Mutating an antibody Fv against SdhE

The target was the FAD assembly factor SdhE, from Pseudomonadota.

Target sequence: MTEIQFKRARWRSRRGMRELDVLLNRFIDTHYKDLSAVTRNAFDALLKESDIDLYAWLTGRTAPSNAEFRLLVALIRGCSN

Starting heavy and light variable domains, each numbered sequentially: VH: QVQLTESGPGLVAPSQSLSITCTVSGFSLANYDIHWVRQPPGKGLEWLVVIRYDGGQFYNSALKSRLSISKDNSKSQVFLKMNSLQTDDTAMYYCARAVLMDYWGQGTTLTVSS VL: DIELTQSPATLSVTPGDSVSLSCRASQSVDDDLHWYQQKSHESPRLLIKYEDVRESGIPSRFSGSGSGTDFTLSINSVETEDFGMYFCQQSDTRLNTFGGGTKLEIK

This is the structural model for those sequences.
């Protein structure tokens, strides 16, 4: 994992929406560096999704159809402990 | 349904102060950043200021001495104040939300003229 | 501060033409470069985010490319509804910059 990849993911996790900023920034600051390369690349792709979809997924209102995103959403939601 | 609506005085004399309001619905100002952007007639967009959901404020450095922003979350209103108006402050003024500015108001025209 | 320079200032084209609009940043913005469309008498609309990701509802004839300092918005087979202004933007929670815009007009 490169420092460039981490900085980019952290930057893109800043959405200007309080609840998303809290969930995404906590996860990235505590877990991103420990993810596998495959999971980090999937997380980077997740960050390109809309704020509406991310909010609905991360609060449990809906689930993404993409299987890799479903696993990521579960990981991010579990980080709230 | 997400909406942002700007309102202001329309016409103001030079050297006076402006106050413009952005009224929002369909979301809480406690949860979203709000930006102000202006567009002079026939020209491009100029970013002015952001007020963050937590109250943090960041200004366009060229205009900072004349601008202030505040909000009232309970009224769903954001307030932009600009002092020492000149004719080149004539523009359409927009508010928009979030980092990617996914929703914009319709804009309100300010004309600075004697 | 980051400056964004758009070129050309105006493109005059016939519907069906394919066009490219350029945005150059004064320093690297990575792929945190976004494109907005503004039709006459309307508010700007987010078109492309993160250099090459279309916003929901944007037709596939719009595409973005580039990285670092040089970015391009491409419109394949311009339609009459596409005429208007196009702006690039770099985004930040604390600082934002728009380019000067490119006007796409009917020839």

Every structure and binding outcome here was predicted by modelling, and none was measured.

We begin with a design that combined heavy Y53P and light D31E. Heavy Y53, in CDR-H2, lay against the target's G16, M17, R18 and D21 and hydrogen-bonded to D21, while light D31, in CDR-L1, formed a salt bridge with the target's R12.

This binder was predicted to bind less avidly than the starting Fv, which remained the working design. Light E31 kept the bridge, and heavy D33 gained one to the target's R14, but the proline touched only R18. Losing the tyrosine's broad ring and hydroxyl was the likelier cause, although the mutations were not separated.

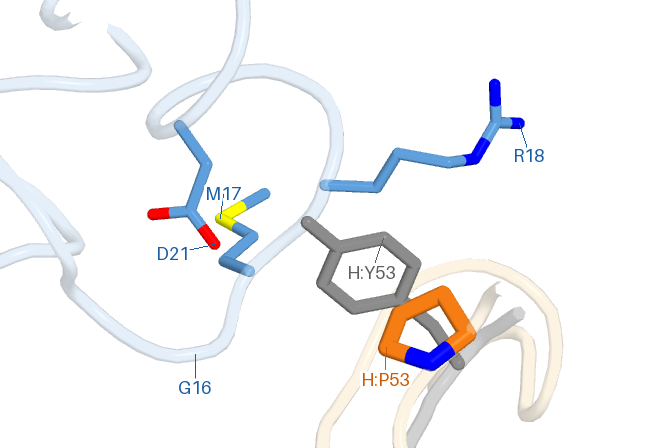
Heavy Y53P beside target G16, M17, R18 and D21, with the old side chain gray, the new one orange and the target's residues blue. Dashes in these pictures mark polar contacts in a single prediction; only those that persist from model to model count as bonds in the text.

Next came heavy R52K with light D30E. Both original residues made salt bridges, heavy R52 to the target's D21 and light D30 to its R8.

Adding these mutations made no real difference to predicted binding, and neither was kept. Light E30 still reached R8, whereas heavy K52 had no lasting contact with the target. That suggested the bridge to D21 was dispensable.

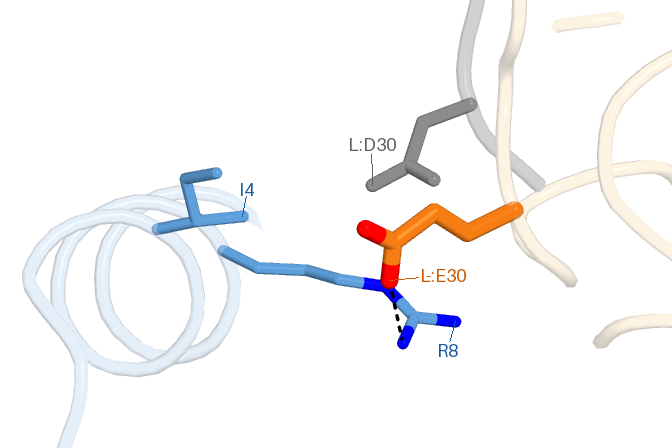
Light D30E with target I4 and R8.

Another design paired heavy N31D with light E51A. Heavy N31, in CDR-H1, held the target's R18 through a hydrogen bond between backbones and a further hydrogen bond. Light E51, in CDR-L2, had no persistent target contact.

The computed effect was about neutral, so the working design stood. Heavy D31 preserved the backbone bond and formed a salt bridge with R18, and light A51 stayed out of contact. An exposed charge pair may gain little over a hydrogen bond, since both charges must give up water.

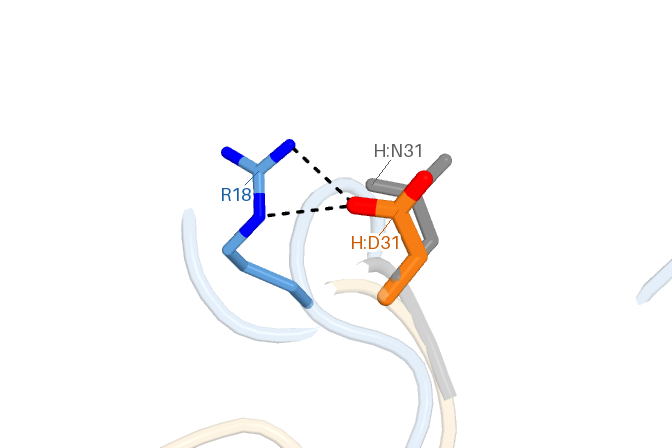
Heavy N31D with target R18.

Light D32I and light D92A then replaced acids with nonpolar side chains. D32 had a salt bridge to the target's R12, and D92, in CDR-L3, rested against its W11.

For this pair, the prediction was much the same binding as the working design, and it was set aside. Light I32 packed against W11 and R12, light A92 made a backbone hydrogen bond to W11, and heavy V99 picked up contact with R14. These contacts may have made up for the lost bridge.

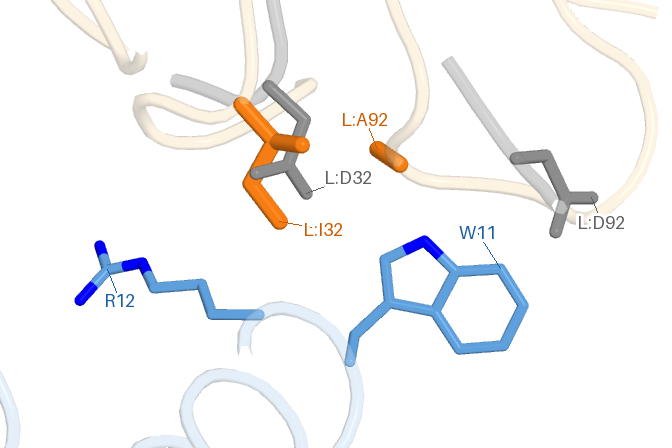
Light D32I and D92A with target W11 and R12.

Light D32S came with heavy A30G. Here the same bridge from light D32 to the target's R12 was at stake, while heavy A30 only grazed the target's R18.

The binder was expected to bind about as avidly as the working design, so neither mutation went forward. Heavy G30 still grazed R18, light S32 merely brushed W11 and R12, and heavy D33 gained a bridge to R14. Light D32 seemed replaceable, perhaps because light D31 could also pair with R12.

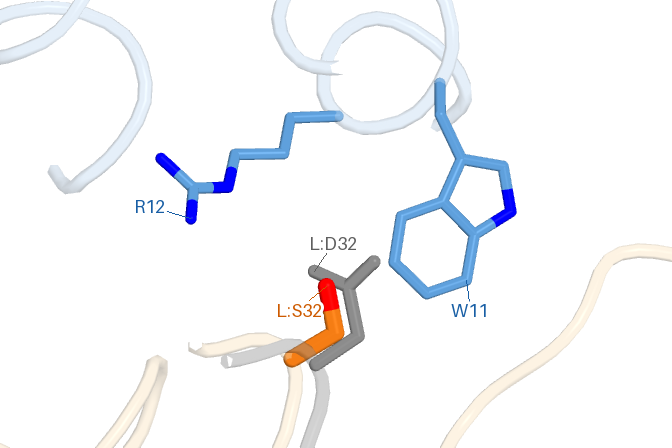
Light D32S with target W11 and R12.

Heavy Y53D was then combined with light D31E. The tyrosine covered the target's G16 to R18 and bonded to D21, and the light-chain aspartate paired with R12.

Introducing them weakened predicted binding, and both were dropped. The complex could not be modelled with confidence, so no new contacts could be read. An aspartate at heavy 53 would lack the ring and might be repelled by the target's D21.

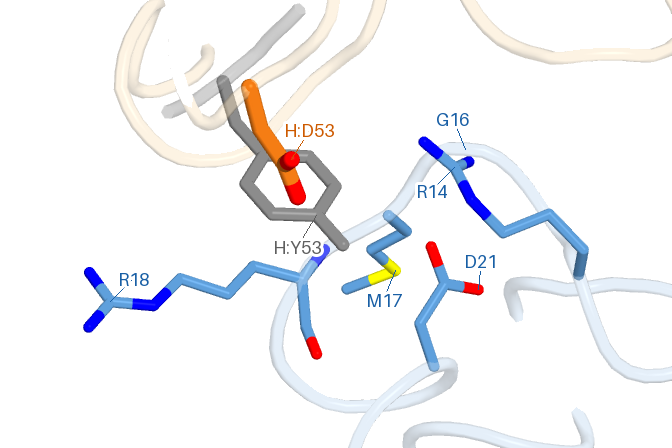
Heavy Y53D with target R14, G16, M17, R18 and D21.

Light D31E appeared again, now with light D92S. The original aspartates bridged to the target's R12 and leaned on its W11, respectively.

The predicted effect was a large improvement, and this became the working design. Light E31 retained the R12 bridge, light S92 made only glancing contact with W11, and neighbouring light S91 gained a backbone hydrogen bond to that tryptophan. Glutamate's longer reach may have suited the basic surface, and serine may have let CDR-L3 settle against W11. Neither mutation was tested alone, so the credit belongs to the pair.

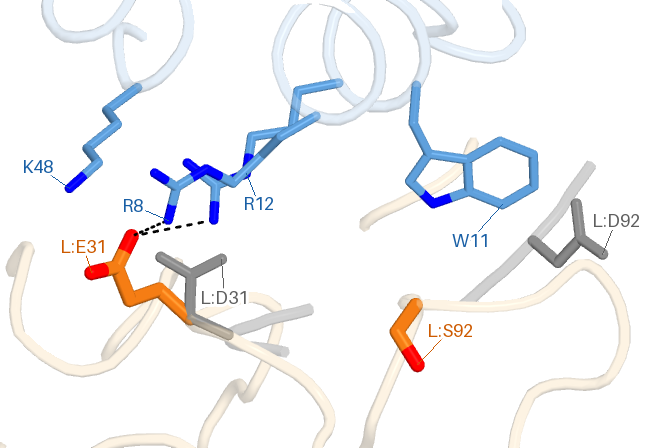
Light D31E and D92S with target R8, W11, R12 and K48.

On this background, heavy Y53K was tried by itself. The tyrosine still lay across the target's G16, M17, R18 and D21.

Here the model predicted far looser binding than for the working design, and the tyrosine stayed. No reliable bound arrangement emerged. Lysine could in principle pair with D21, but it offers no flat surface and would bring positive charge near R18. Together with the proline and aspartate results, this pointed to a need for the tyrosine's shape and hydrogen bond.

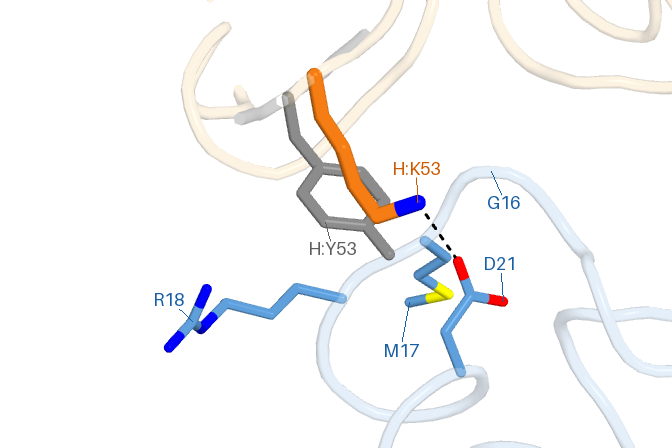
Heavy Y53K with target G16, M17, R18 and D21.

Heavy Y32M and light D30S followed. Heavy Y32 packed against the target's M17, and light D30 now rested on its R8.

This binder was predicted to bind about as avidly as the working design and was not retained. Heavy M32 kept the M17 contact, light S30 hydrogen-bonded to R8 and R12, and heavy Y103 came against the target's I52. A nonpolar side chain at heavy 32 and a small polar one at light 30 apparently sufficed.

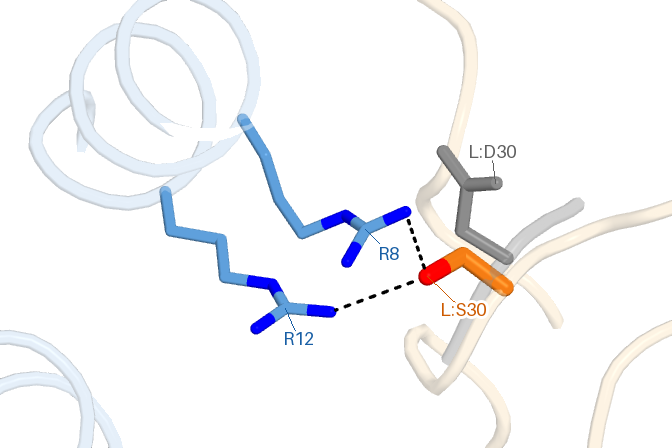
Light D30S with target R8 and R12.

Heavy N31G removed a side chain altogether, at the position that hydrogen-bonded to the target's R18 both backbone to backbone and by an additional bond.

Making this mutation left computed binding essentially unchanged, and the asparagine was kept. Glycine lost the additional bond but preserved the one between backbones, suggesting that the main chain did the useful work here.

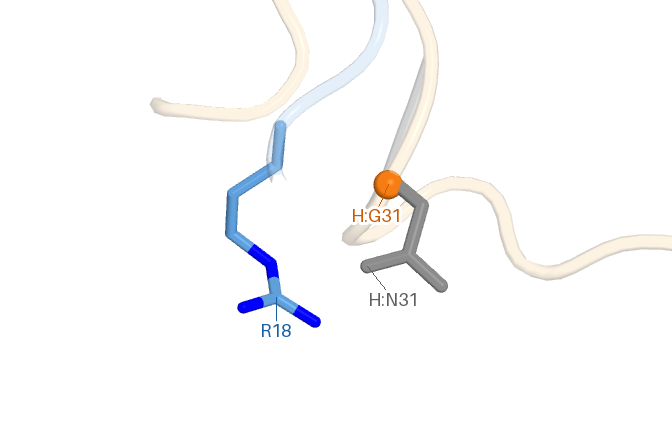
Heavy N31G with target R18.

Heavy Y53K returned alongside heavy V99P. The tyrosine covered the target's G16 to R18 and D21, while V99, in CDR-H3, packed on R15 and shared a backbone hydrogen bond with it.

The predicted effect was a large reduction, and the working design was left alone. Again the model found no dependable placement. Proline has no backbone NH to donate and could have disturbed the R15 contact, but Y53K had already been very damaging alone, so V99P could not be judged.

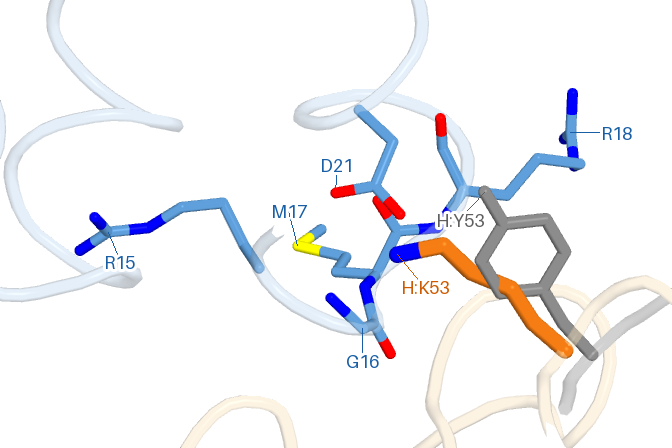
Heavy Y53K, overlaid on the earlier design's pose, with target R15, G16, M17, R18 and D21.

Light R94N was another single mutation. This CDR-L3 arginine packed against the target's W11 and sat close to the like charge of its R14.

With this change, the binder was predicted to bind more tightly, and it became the working design. Light N94 only skimmed W11. Heavy D33 gained a salt bridge to R14, heavy N31 packed on R18, and heavy R52 came against R14 while losing its bridge to D21. Relief of repulsion near R14 was the probable benefit, evidently outweighing the lost contacts.

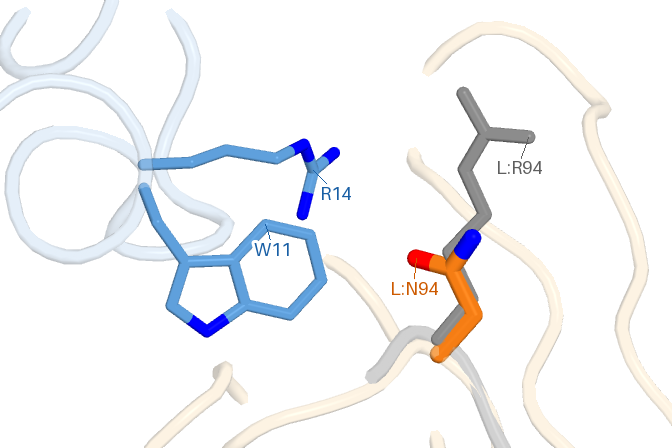
Light R94N with target W11 and R14.

Light D30G and light D32N were then made together. Each aspartate both packed against and formed a salt bridge with a target arginine, D30 with R8 and D32 with R12.

The binder was expected to bind far less avidly than the working design, and the mutations were discarded. Light G30 lost regular contact, and light N32 only brushed W11. The target's K48 also lost a bridge from light E31 and packing from light Y50. Each acid had been replaceable in earlier designs, so removing both may have left too little negative charge, though glycine might also have loosened the loop.

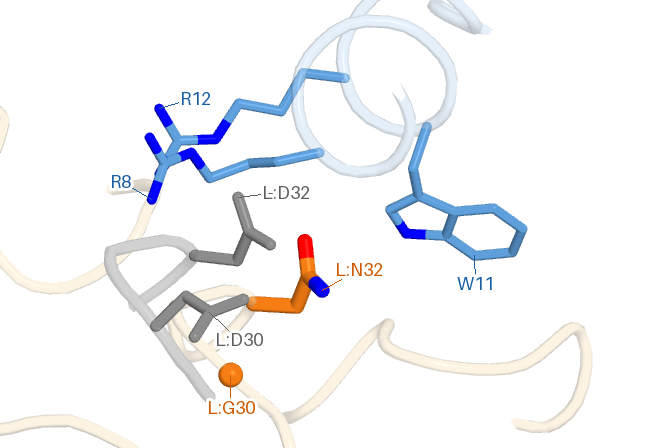
Light D30G and D32N with target R8, W11 and R12.

Heavy D102V was paired with light V53A. Heavy D102, in CDR-H3, lay near the target's similarly charged D51, and light V53, in CDR-L2, packed against its K48.

Adding the pair tightened predicted binding, and both mutations entered the working design. Heavy V102 made no sustained contact, and light A53 still met K48. Light K49 now packed on the target's E49 and S50, and light Y50 hydrogen-bonded to R15. Removing the repulsion, trimming the valine, or both may have let the light chain sit closer.

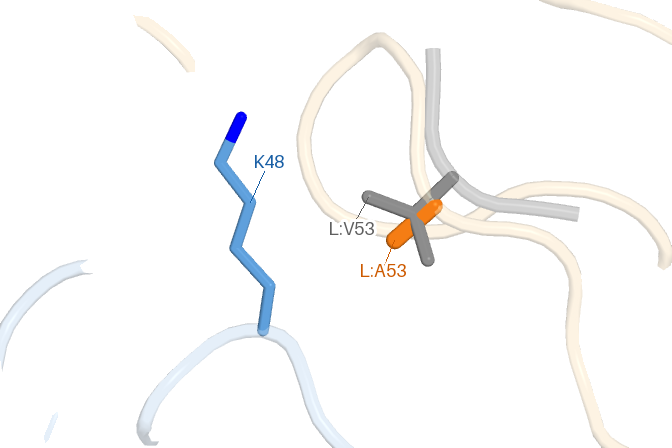
Light V53A with target K48.

Heavy N31D was revisited with heavy D54T. N31 packed against the target's R18 and bonded to its backbone, whereas D54 had no consistent target contact.

The modelled effect was roughly neutral, and neither was adopted. Heavy D31 added a salt bridge to its R18 contacts, heavy T54 remained clear of the target, and heavy V99 gained contact with R14. Once more, the side chain at heavy 31 seemed to matter little.

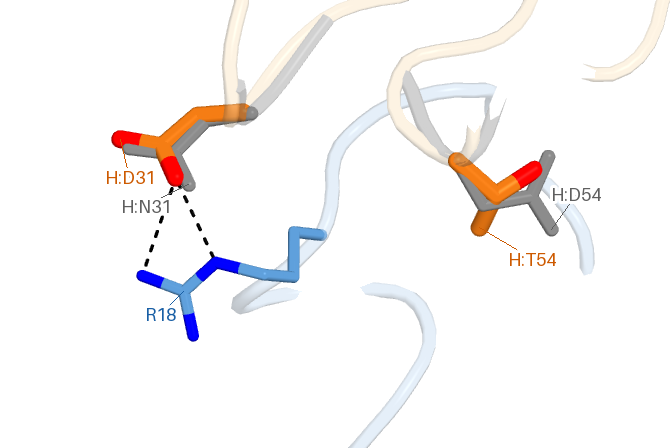
Heavy N31D and D54T with target R18.

Light S91G and light S92A removed neighbouring hydroxyls. S91 made a backbone hydrogen bond to the target's W11, which S92 touched only lightly.

For these mutations, predicted binding was much like that of the working design, which was kept. Light G91 maintained the bond and light A92 the faint contact, as one would expect if neither hydroxyl was needed.

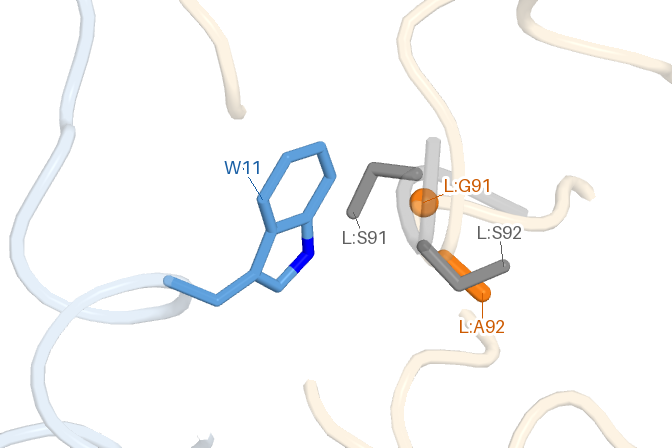
Light S91G and S92A with target W11.

The best design overall therefore carried heavy D102V and light D31E, V53A, D92S and R94N. It was predicted to bind far better than the starting Fv, with a confidently modelled interface.

Final sequences: VH: QVQLTESGPGLVAPSQSLSITCTVSGFSLANYDIHWVRQPPGKGLEWLVVIRYDGGQFYNSALKSRLSISKDNSKSQVFLKMNSLQTDDTAMYYCARAVLMVYWGQGTTLTVSS VL: DIELTQSPATLSVTPGDSVSLSCRASQSVDEDLHWYQQKSHESPRLLIKYEDARESGIPSRFSGSGSGTDFTLSINSVETEDFGMYFCQQSSTNLNTFGGGTKLEIK

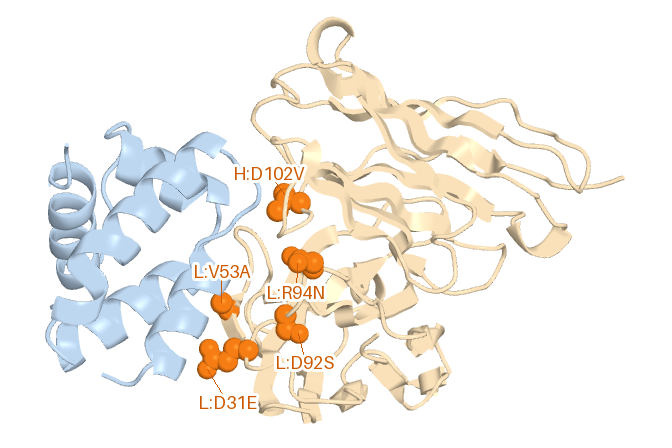
The whole final complex, with the target pale blue, the binder pale orange and the side chains that differ from the start as orange spheres.

So what did this target want? On the heavy chain, the predictions favored tyrosine at 53, spread over the target's G16 to R18 and bonded to D21. Heavy 31, 33 and 99 held the target's R15 to R18 stretch through backbone hydrogen bonds, with heavy D33 also pairing with R14. Heavy 31 tolerated aspartate or glycine, and heavy 32 could meet M17 with tyrosine or methionine.

On the light chain, they favored an acidic CDR-L1 facing the target's R8 and R12, with E31 also reaching K48. Light Y50, D52 and A53 gathered around K48 as well. Small residues at light 91 and 92 suited W11, where the hydrogen bond came from the backbone.

The predictions also favored neutral residues at light 94, near the target's R14, and probably at heavy 102, near its D51. They argued against replacing heavy Y53, at least with proline or a charged residue, and against stripping the acids from light 30 and 32 together.